# Substitutions in a minibinder against a putative pre-16S rRNA nuclease

The starting design was a 71-residue minibinder with three helices, set against a loop of a bacterial putative pre-16S rRNA nuclease. Structures and binding outcomes alike were computed, with no experimental affinity data behind them.

Target sequence: MSQKLERILGLDVGTKRIGVAISDPLRVFSREVGLVLRTSDESAYFEIKKICDEYGVLEIVVGVPYNDDGSVGSQAQNCIDFAKPLESFYKVSYYDERFSSQSAEELLRKEGKKYTKNKGLVDIKSACLILQDYLSSHTD

Starting binder sequence: PEERFRRLLRRLERKLERYAPEASEDELDEYAADVDVETLPGMSPERRERIQEFLEREIEEGRERIRRRRQ

Here is the predicted structure of the unmutated complex.
């Protein structure tokens, strides 16, 4: 049996926009894919499915912004609620963002990007960081 | 953070050791292009260079094996 080459998709789910990242086929690195607009959840699921079909993705990592004490606040609940229907089609893993090792805004600032004028850049970079942290801690 | 990077590089090494023997030359080139080290988040230029050098070494070893099997 040849080695299984299945990428993982990473999502940073916001109220208006969803940042999307994807792994390489060997699940070592993450990279940017883009932004999915959340004009409706149904349209967002359609766009996510298109990306998953294009790359053969069967697993999705969703970042969850728990409160500092670990409780589920409204932002965390929104992310979990959004991802719930995806569980019927994909293996969905929830990544606790309290353990994130880097800030998307800090990385964008180091890159010279003006993210206050383009909030989608933060969402995309955040998805990359979420997925990278997940790959570093969960893949074998 | 240097410890995390070493674990990342070792993970890459193990996965390529399993993949490269079974891959074609084109598949190895596609993998290297897909990684795109210049866009990796949170990487210093020195770490990107180390990853790139490692990828080039593993891919050349894979190509050499393919050439020997053709002889």
């Amino acid at each position: 049996m040849s080695q299984k080459l299945e990428r993982i998709l990473g999502l940073d789910v916001g109220t208006k926009r969803i940042g999307v990242a994807i792994s390489d086929p060997l699940r070592v690195f993450s990279r940017e894919v883009g932004l999915v607009l959340r004009t409706s959840d149904e349209s967002a699921y359609f766009e996510i499915k298109k990306i998953c079909d294009e790359y053969g993705v069967l697993e999705i990592v969703v970042g969850v912004p728990y409160n500092d004490d670990g409780s589920v606040g409204s932002q965390a609940q929104n992310c979990i609620d959004f991802a719930k229907p995806l569980e019927s089609f994909y293996k969905v893993s929830y990544y606790d963002e309290r353990f994130s090792s880097q800030s998307a805004e800090e990385l964008l600032r180091k890159e010279g990007k003006k993210y206050t004028k383009n909030k989608g850049l933060v969402d995309i970079k955040s998805a990359c960081l979420i997925l990278q942290d997940y790959l570093s801690s969960h893949t074998d | 953070p240097e410890e995390r990077f070493r674990r990342l590089l070792r993970r890459l090494e193990r996965k390529l050791e399993r993949y490269a023997p079974e891959a074609s030359e084109d598949e190895l080139d596609e993998y290297a292009a897909d990684v795109d080290v210049e866009t990796l988040p949170g990487m210093s230029p020195e770490r990107r260079e180390r990853i790139q050098e490692f990828l080039e070494r593993e891919i050349e070893e894979g190509r050499e094996r393919i050439r020997r099997r053709r002889q």

The target loop presented the hydrophobic side chains Leu26, Val28 and Phe29. The binder's first helix ran along them, using Leu8, Leu12, Lys15, Leu16 and Tyr19, while binder Val35, Leu40 and Ile51 gathered around target Phe29. On the second helix, Tyr31 hydrogen-bonded to target Asp24, and Asp34 formed salt bridges with target Arg7 and Arg31.

Each design was made from, and compared with, the best so far, called the parent sequence.

## Lys15Ile/Gly42Ser

Binder Lys15 lay against target Leu26 and Val28 and hydrogen-bonded to the backbone of Leu26 and Asp140. Gly42, in a binder loop, grazed target Gln102 and Leu107. With Lys15Ile/Gly42Ser, the predicted association seemed to deteriorate, and the parent sequence stayed.

Ile15 retained only target Leu26, which binder Leu16 no longer contacted, while Ser42 hydrogen-bonded to target Gln102. Isoleucine's side chain cannot donate hydrogen bonds, a plausible cost, although the two substitutions were not separated.

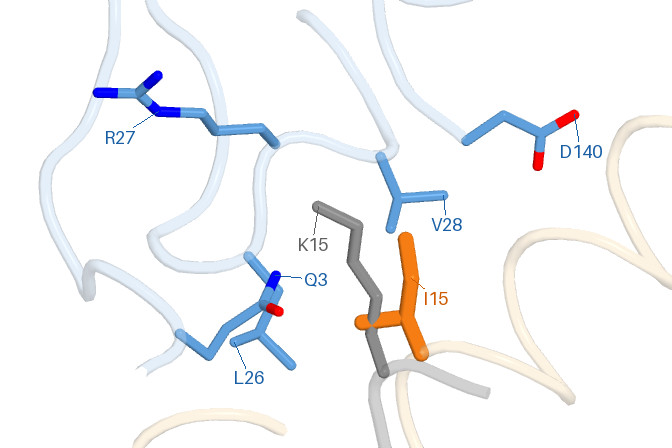
Lys15Ile near target Leu26, Val28 and Asp140, with the old side chain gray, the new one orange and target residues blue. Each close-up shows one of several predicted models, with close polar atoms joined by dashes; some don't hold up in repeat predictions, and the text doesn't count them.

## Leu16Ile/Tyr19Trp

Both first-helix residues rested on target Leu26. With Leu16Ile/Tyr19Trp in place, affinity was expected to increase, and this design became the parent sequence.

Ile16 only brushed target Leu26, but Trp19 covered both Leu26 and Leu5. The larger indole ring may have buried more of this hydrophobic patch.

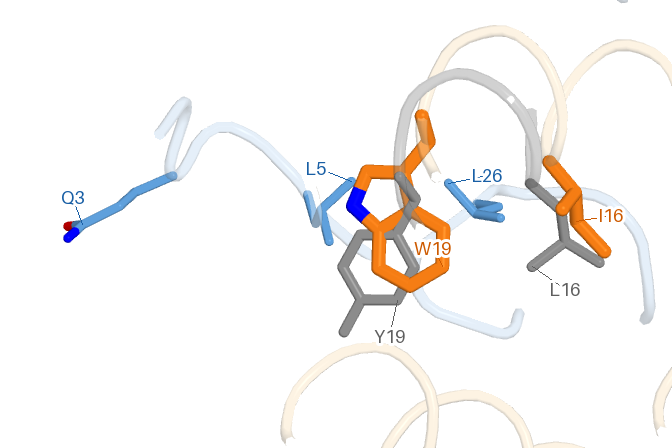
Tyr19Trp and Leu16Ile beside target Gln3, Leu5 and Leu26.

## Trp19Tyr

This substitution restored tyrosine where binder Trp19 spanned target Leu5 and Leu26, leaving Ile16 in place. The predicted effect on affinity was detrimental, so tryptophan stayed.

Tyr19 still met both leucines and also reached target Gln3. This reversal isolated a preference for tryptophan, probably reflecting its broader nonpolar face. Touching more residues did not necessarily mean fitting them better.

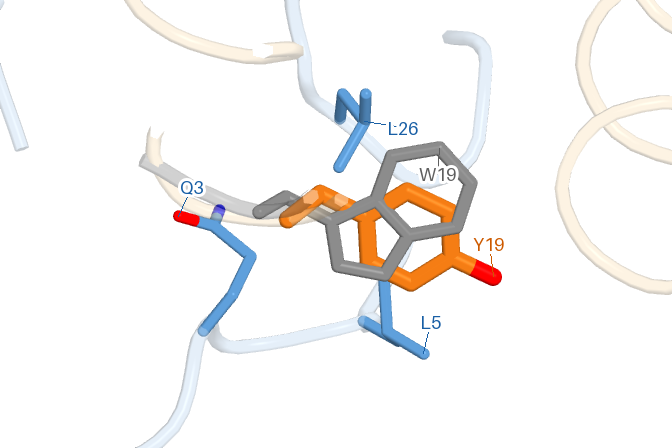
Trp19Tyr beside target Gln3, Leu5 and Leu26.

## Ile51Val

Ile51, on the binder's third helix, leaned against target Phe29. Following Ile51Val, the modelled complex was about equally stable, and the parent sequence was retained.

Val51 kept the contact, suggesting that isoleucine's extra carbon contributed little.

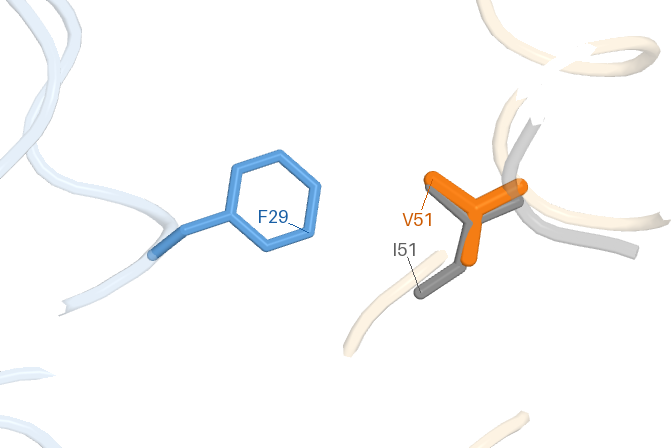
Ile51Val next to target Phe29.

## Lys15Asn/Glu22Met

Binder Lys15 contacted target Leu26 and Val28 and bonded to the Leu26 backbone, while Glu22, further along the helix, skimmed target Met1. With Lys15Asn/Glu22Met, the computed association appeared to weaken, and neither substitution was kept.

Asn15 preserved the hydrogen bond but lost the side-chain packing, and Met22 remained peripheral. Lysine offers a long nonpolar stem as well as a polar tip. Taken with the isoleucine design, this suggested that both mattered, though each case included a second substitution.

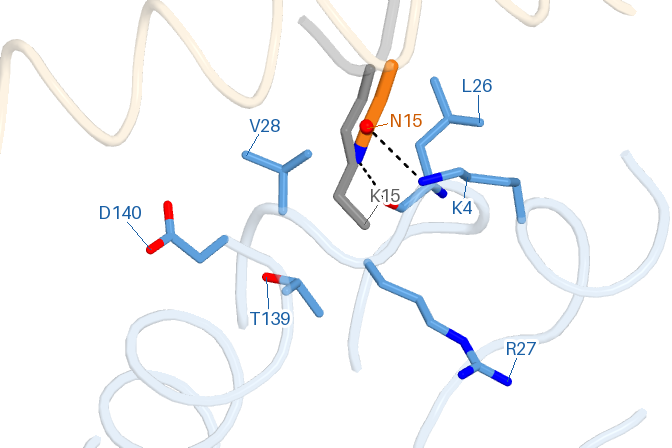
Lys15Asn near target Leu26, Val28 and Asp140.

## Arg11Tyr/Val35Ser/Leu40Ile

Binder Arg11 lay against target Thr139, and binder Val35 and Leu40 both contacted target Phe29. Under these substitutions, affinity was expected to fall sharply, and the parent sequence stood.

The binder could not be placed reliably, so its new contacts were unknown. Making Val35 polar while reshaping Leu40 may have undermined the hydrophobic cradle around target Phe29, but Tyr11 could also have been responsible.

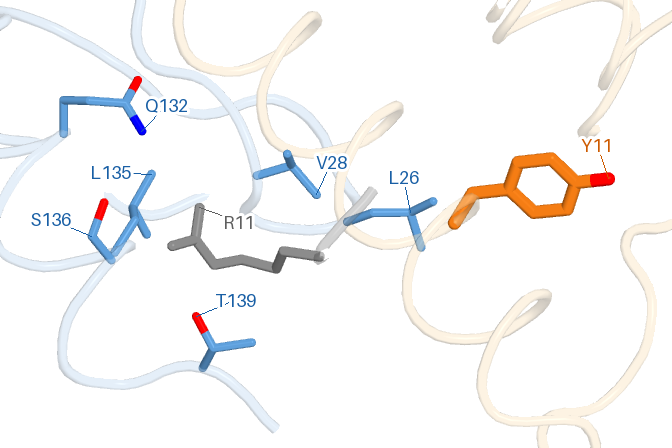
Arg11Tyr, with the variant laid onto the parent's pose, near target Val28, Leu135 and Thr139.

## Arg4Ile/Tyr31Trp

Binder Arg4 made glancing contact with target Ser101. Binder Tyr31 sat against target Asp24, Pro25 and Leu26, hydrogen-bonding to Asp24. The predicted effect on affinity was strongly detrimental, and the design was dropped.

Again, no trustworthy binding arrangement emerged. Tryptophan is bulkier than tyrosine and lacks its hydroxyl, so it may have fitted poorly beside target Asp24. That was the likelier explanation, although Ile4 was not tested alone.

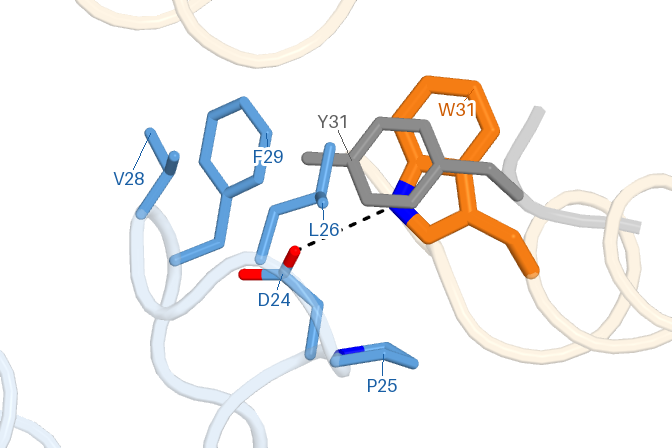
Tyr31Trp beside target Asp24, Pro25 and Leu26.

## Ile51Tyr

Binder Ile51 still formed part of the cradle around target Phe29. Following Ile51Tyr, the modelled complex was much less stable, so isoleucine remained.

The binder shifted, leaving Tyr51 without a consistent target contact. Binder Tyr31 lost target Asp24, and binder Val35 lost target Phe29. New contacts, from binder Phe5 to target Phe29 and binder Leu12 and Ile16 to target Leu26, did not compensate. A site that accepted valine apparently had no room for an aromatic ring.

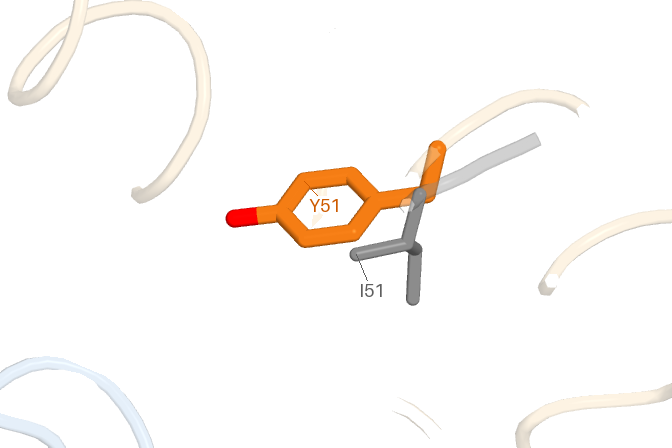
Ile51Tyr, with the old binder laid onto the new pose and no target residue near enough to draw.

## Asp34Glu/Thr39Lys

Binder Asp34 formed a salt bridge with target Arg7 and touched Pro25, while the binder's loop residue Thr39 grazed target Arg31. With Asp34Glu/Thr39Lys, the predicted association seemed to deteriorate, and the parent sequence stayed.

Glu34 left target Pro25 but paired with both Arg7 and Arg31, and Lys39 brushed target Ser30 and Arg31. These contacts did not readily explain the result, though placing lysine near arginine may have introduced repulsion.

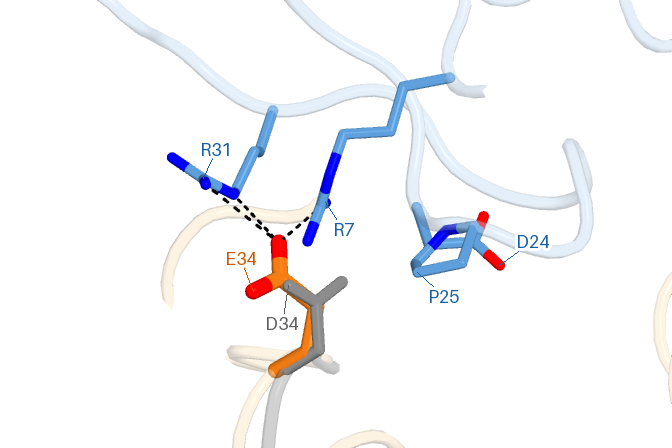
Asp34Glu among target Arg7, Asp24, Pro25 and Arg31.

## Arg4Phe/Ala23Thr/Glu27Gln

Binder Arg4 skimmed target Ser101, while binder Ala23 and Glu27 had no lasting target contacts. With these replaced, affinity was expected to stay roughly put, and none of the substitutions was adopted.

Phe4 settled against target Ser136, while Thr23 and Gln27 stayed clear of the target. Binder Lys15 gained contact with target Asp140, and binder Glu22 bonded to the target's Gln3 backbone. Such peripheral additions seemed to count for little.

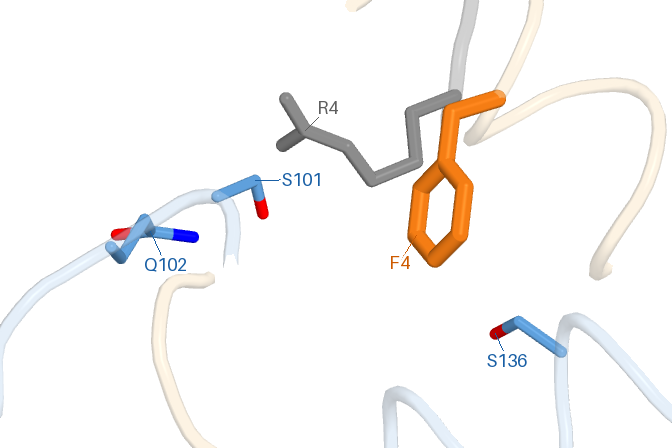
Arg4Phe near target Ser101, Gln102 and Ser136.

## Leu8Pro/Arg11His

In the binder's first helix, Leu8 covered target Val28 and Phe29, and Arg11 met target Thr139. The computed effect on affinity was unfavorable, and the parent sequence was kept.

The pose moved, with Pro8 against target Ser136 and His11 still at Thr139. Binder Leu12, Lys15 and Trp19 lost packing with target Phe29, Leu26 and Leu5, respectively, although Ile16 and Asp34 found new partners. Proline lacks a backbone amide hydrogen and may have distorted the helix, besides removing leucine's hydrophobic contact.

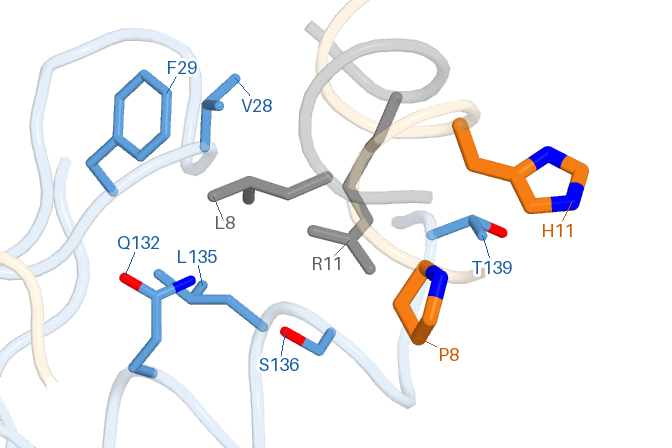
Leu8Pro and Arg11His near target Val28, Phe29, Ser136 and Thr139.

## Gly42Leu

Gly42, in the loop between the binder's second and third helices, lay just within reach of target Leu107 and Glu111. Following Gly42Leu, the modelled complex was far more stable, and this design became the parent sequence.

Leu42 nestled against Cys128, Leu129 and Gln132 on a target helix. Binder Pro41 gained contact with target Arg31, while binder Lys15 exchanged target Val28 for Gln3 and a bond to the Arg27 backbone. Leucine probably supplied a new hydrophobic anchor, which the small, polar serine tried earlier could not provide.

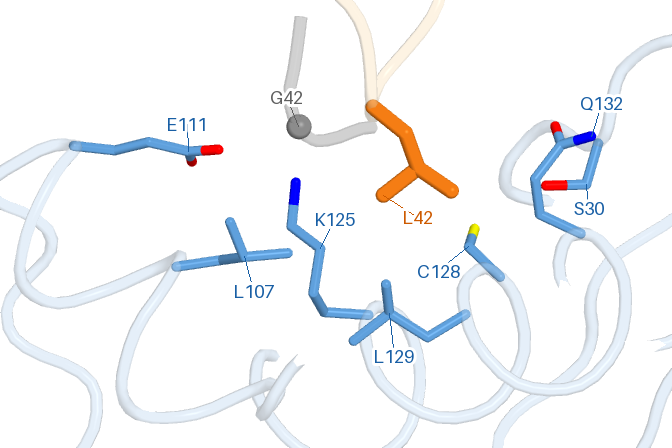
Gly42Leu beside target Cys128, Leu129 and Gln132.

## Leu8Tyr/Arg11Val

Binder Leu8 rested on target Val28 and Phe29, and binder Arg11 now hydrogen-bonded to the Val28 backbone. With Leu8Tyr/Arg11Val, the predicted association deteriorated greatly, and the design was set aside.

Tyr8 met target Gln132 instead of the loop, Val11 touched target Thr139, and binder Pro41 lost target Arg31. Giving up hydrophobic packing and a backbone hydrogen bond together probably loosened the first helix's hold.

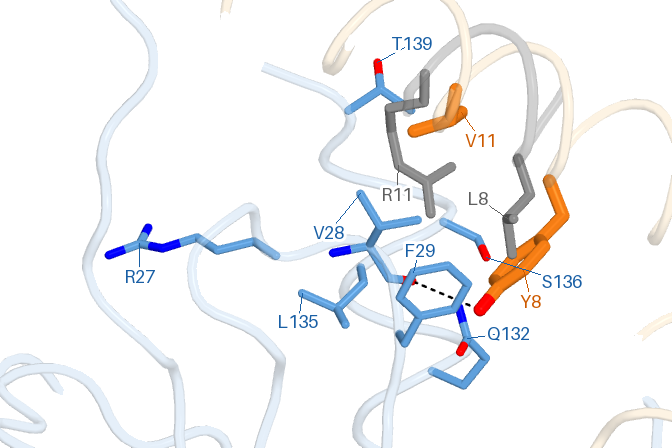
Leu8Tyr and Arg11Val near target Val28, Phe29, Gln132 and Thr139.

## Arg11Lys/Glu17Ala/Ile51Thr

Binder Arg11 bonded to the target's Val28 backbone, Glu17 had no regular target partner, and Ile51 touched target Phe29. Given these substitutions, affinity was expected to increase, and all three entered the parent sequence.

Lys11 hydrogen-bonded to the backbone of target Arg27 and Leu135, Ala17 stayed off the interface, and Thr51 kept target Phe29. Binder Met43 joined the Phe29 cradle, and binder Lys15 returned from target Gln3 and Arg27 to Val28. Lysine's bridge between the target's loop and helix may have helped, but no substitution could be credited individually.

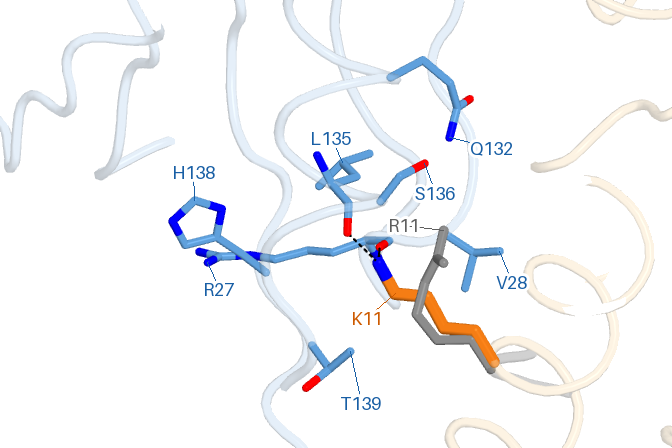
Arg11Lys near target Arg27, Val28 and Leu135.

## Lys15Arg/Glu22Asp

Binder Lys15 lay along target Leu26 and Val28, bonded to the Leu26 backbone and formed a salt bridge with Asp140. Binder Glu22 grazed target Ser2. Essentially no effect on affinity was predicted, so the parent sequence remained.

Arg15 kept its packing and hydrogen bond with target Leu26 and added Gln3, while binder Arg18 took over the salt bridge to target Asp140. Asp22 stayed marginal. Another long, positive side chain apparently served as well as lysine.

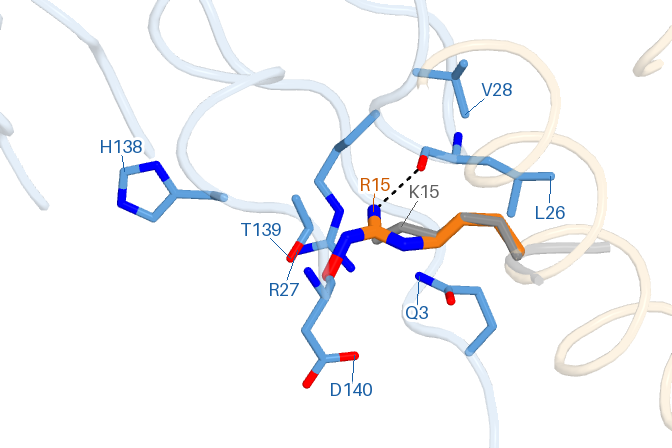
Lys15Arg near target Gln3, Leu26, Val28 and Asp140.

## Leu8Met/Lys11Ala/Val35Phe

Binder Leu8 contacted target Val28 and Phe29, and Lys11 linked the backbone of target Arg27 and Leu135. Binder Val35 touched target Phe29 and made a backbone hydrogen bond with Arg31. Following these substitutions, the modelled complex was much less stable, and none was carried forward.

Met8 and Phe35 retained only target Phe29, Ala11 lost steady contact, and binder Asp36 lost its backbone bond to target Arg31. Scattered new contacts did not offset this. Removing lysine's bridge and crowding the cradle were both plausible causes.

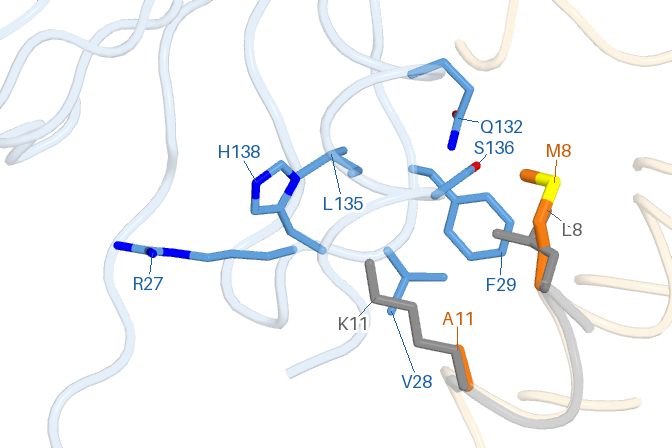
Leu8Met and Lys11Ala near target Arg27, Val28, Phe29 and Leu135.

## The final design and what the target wanted

The best design carried Arg11Lys/Leu16Ile/Glu17Ala/Tyr19Trp/Gly42Leu/Ile51Thr. It was predicted to bind far better than the starting design, with a confidently modelled interface.

Final binder sequence: PEERFRRLLRKLERKIARWAPEASEDELDEYAADVDVETLPLMSPERRERTQEFLEREIEEGRERIRRRRQ

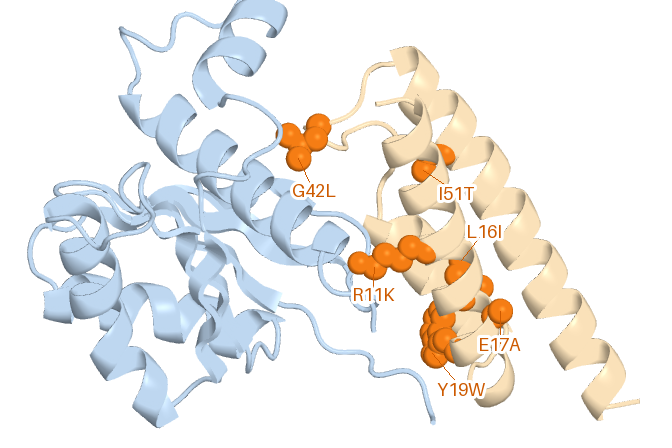
The final complex, with the target pale blue, the binder pale orange and side chains that differ from the start as orange spheres.

The predictions favored hydrophobic cover for the target loop. Binder Leu8 and Leu12 met target Val28 and Phe29, while binder Val35, Leu40, Met43 and a compact, branched residue at position 51 surrounded Phe29. The clearest individual preferences were tryptophan at binder position 19, over target Leu5 and Leu26, and leucine at position 42, against target Cys128, Leu129 and Gln132.

Around this core, the predictions favored long, positive side chains at binder positions 11 and 15, able to reach the target backbone. They also favored keeping binder Tyr31 at target Asp24 and binder Asp34 at target Arg7, although these preferences came from combined substitutions.

The clearest thing to avoid was tyrosine at binder position 51. Designs that replaced Leu8, Tyr31 or Val35, or removed the positive charge at position 11 or 15, also had poorer predicted binding, always with other substitutions sharing the blame.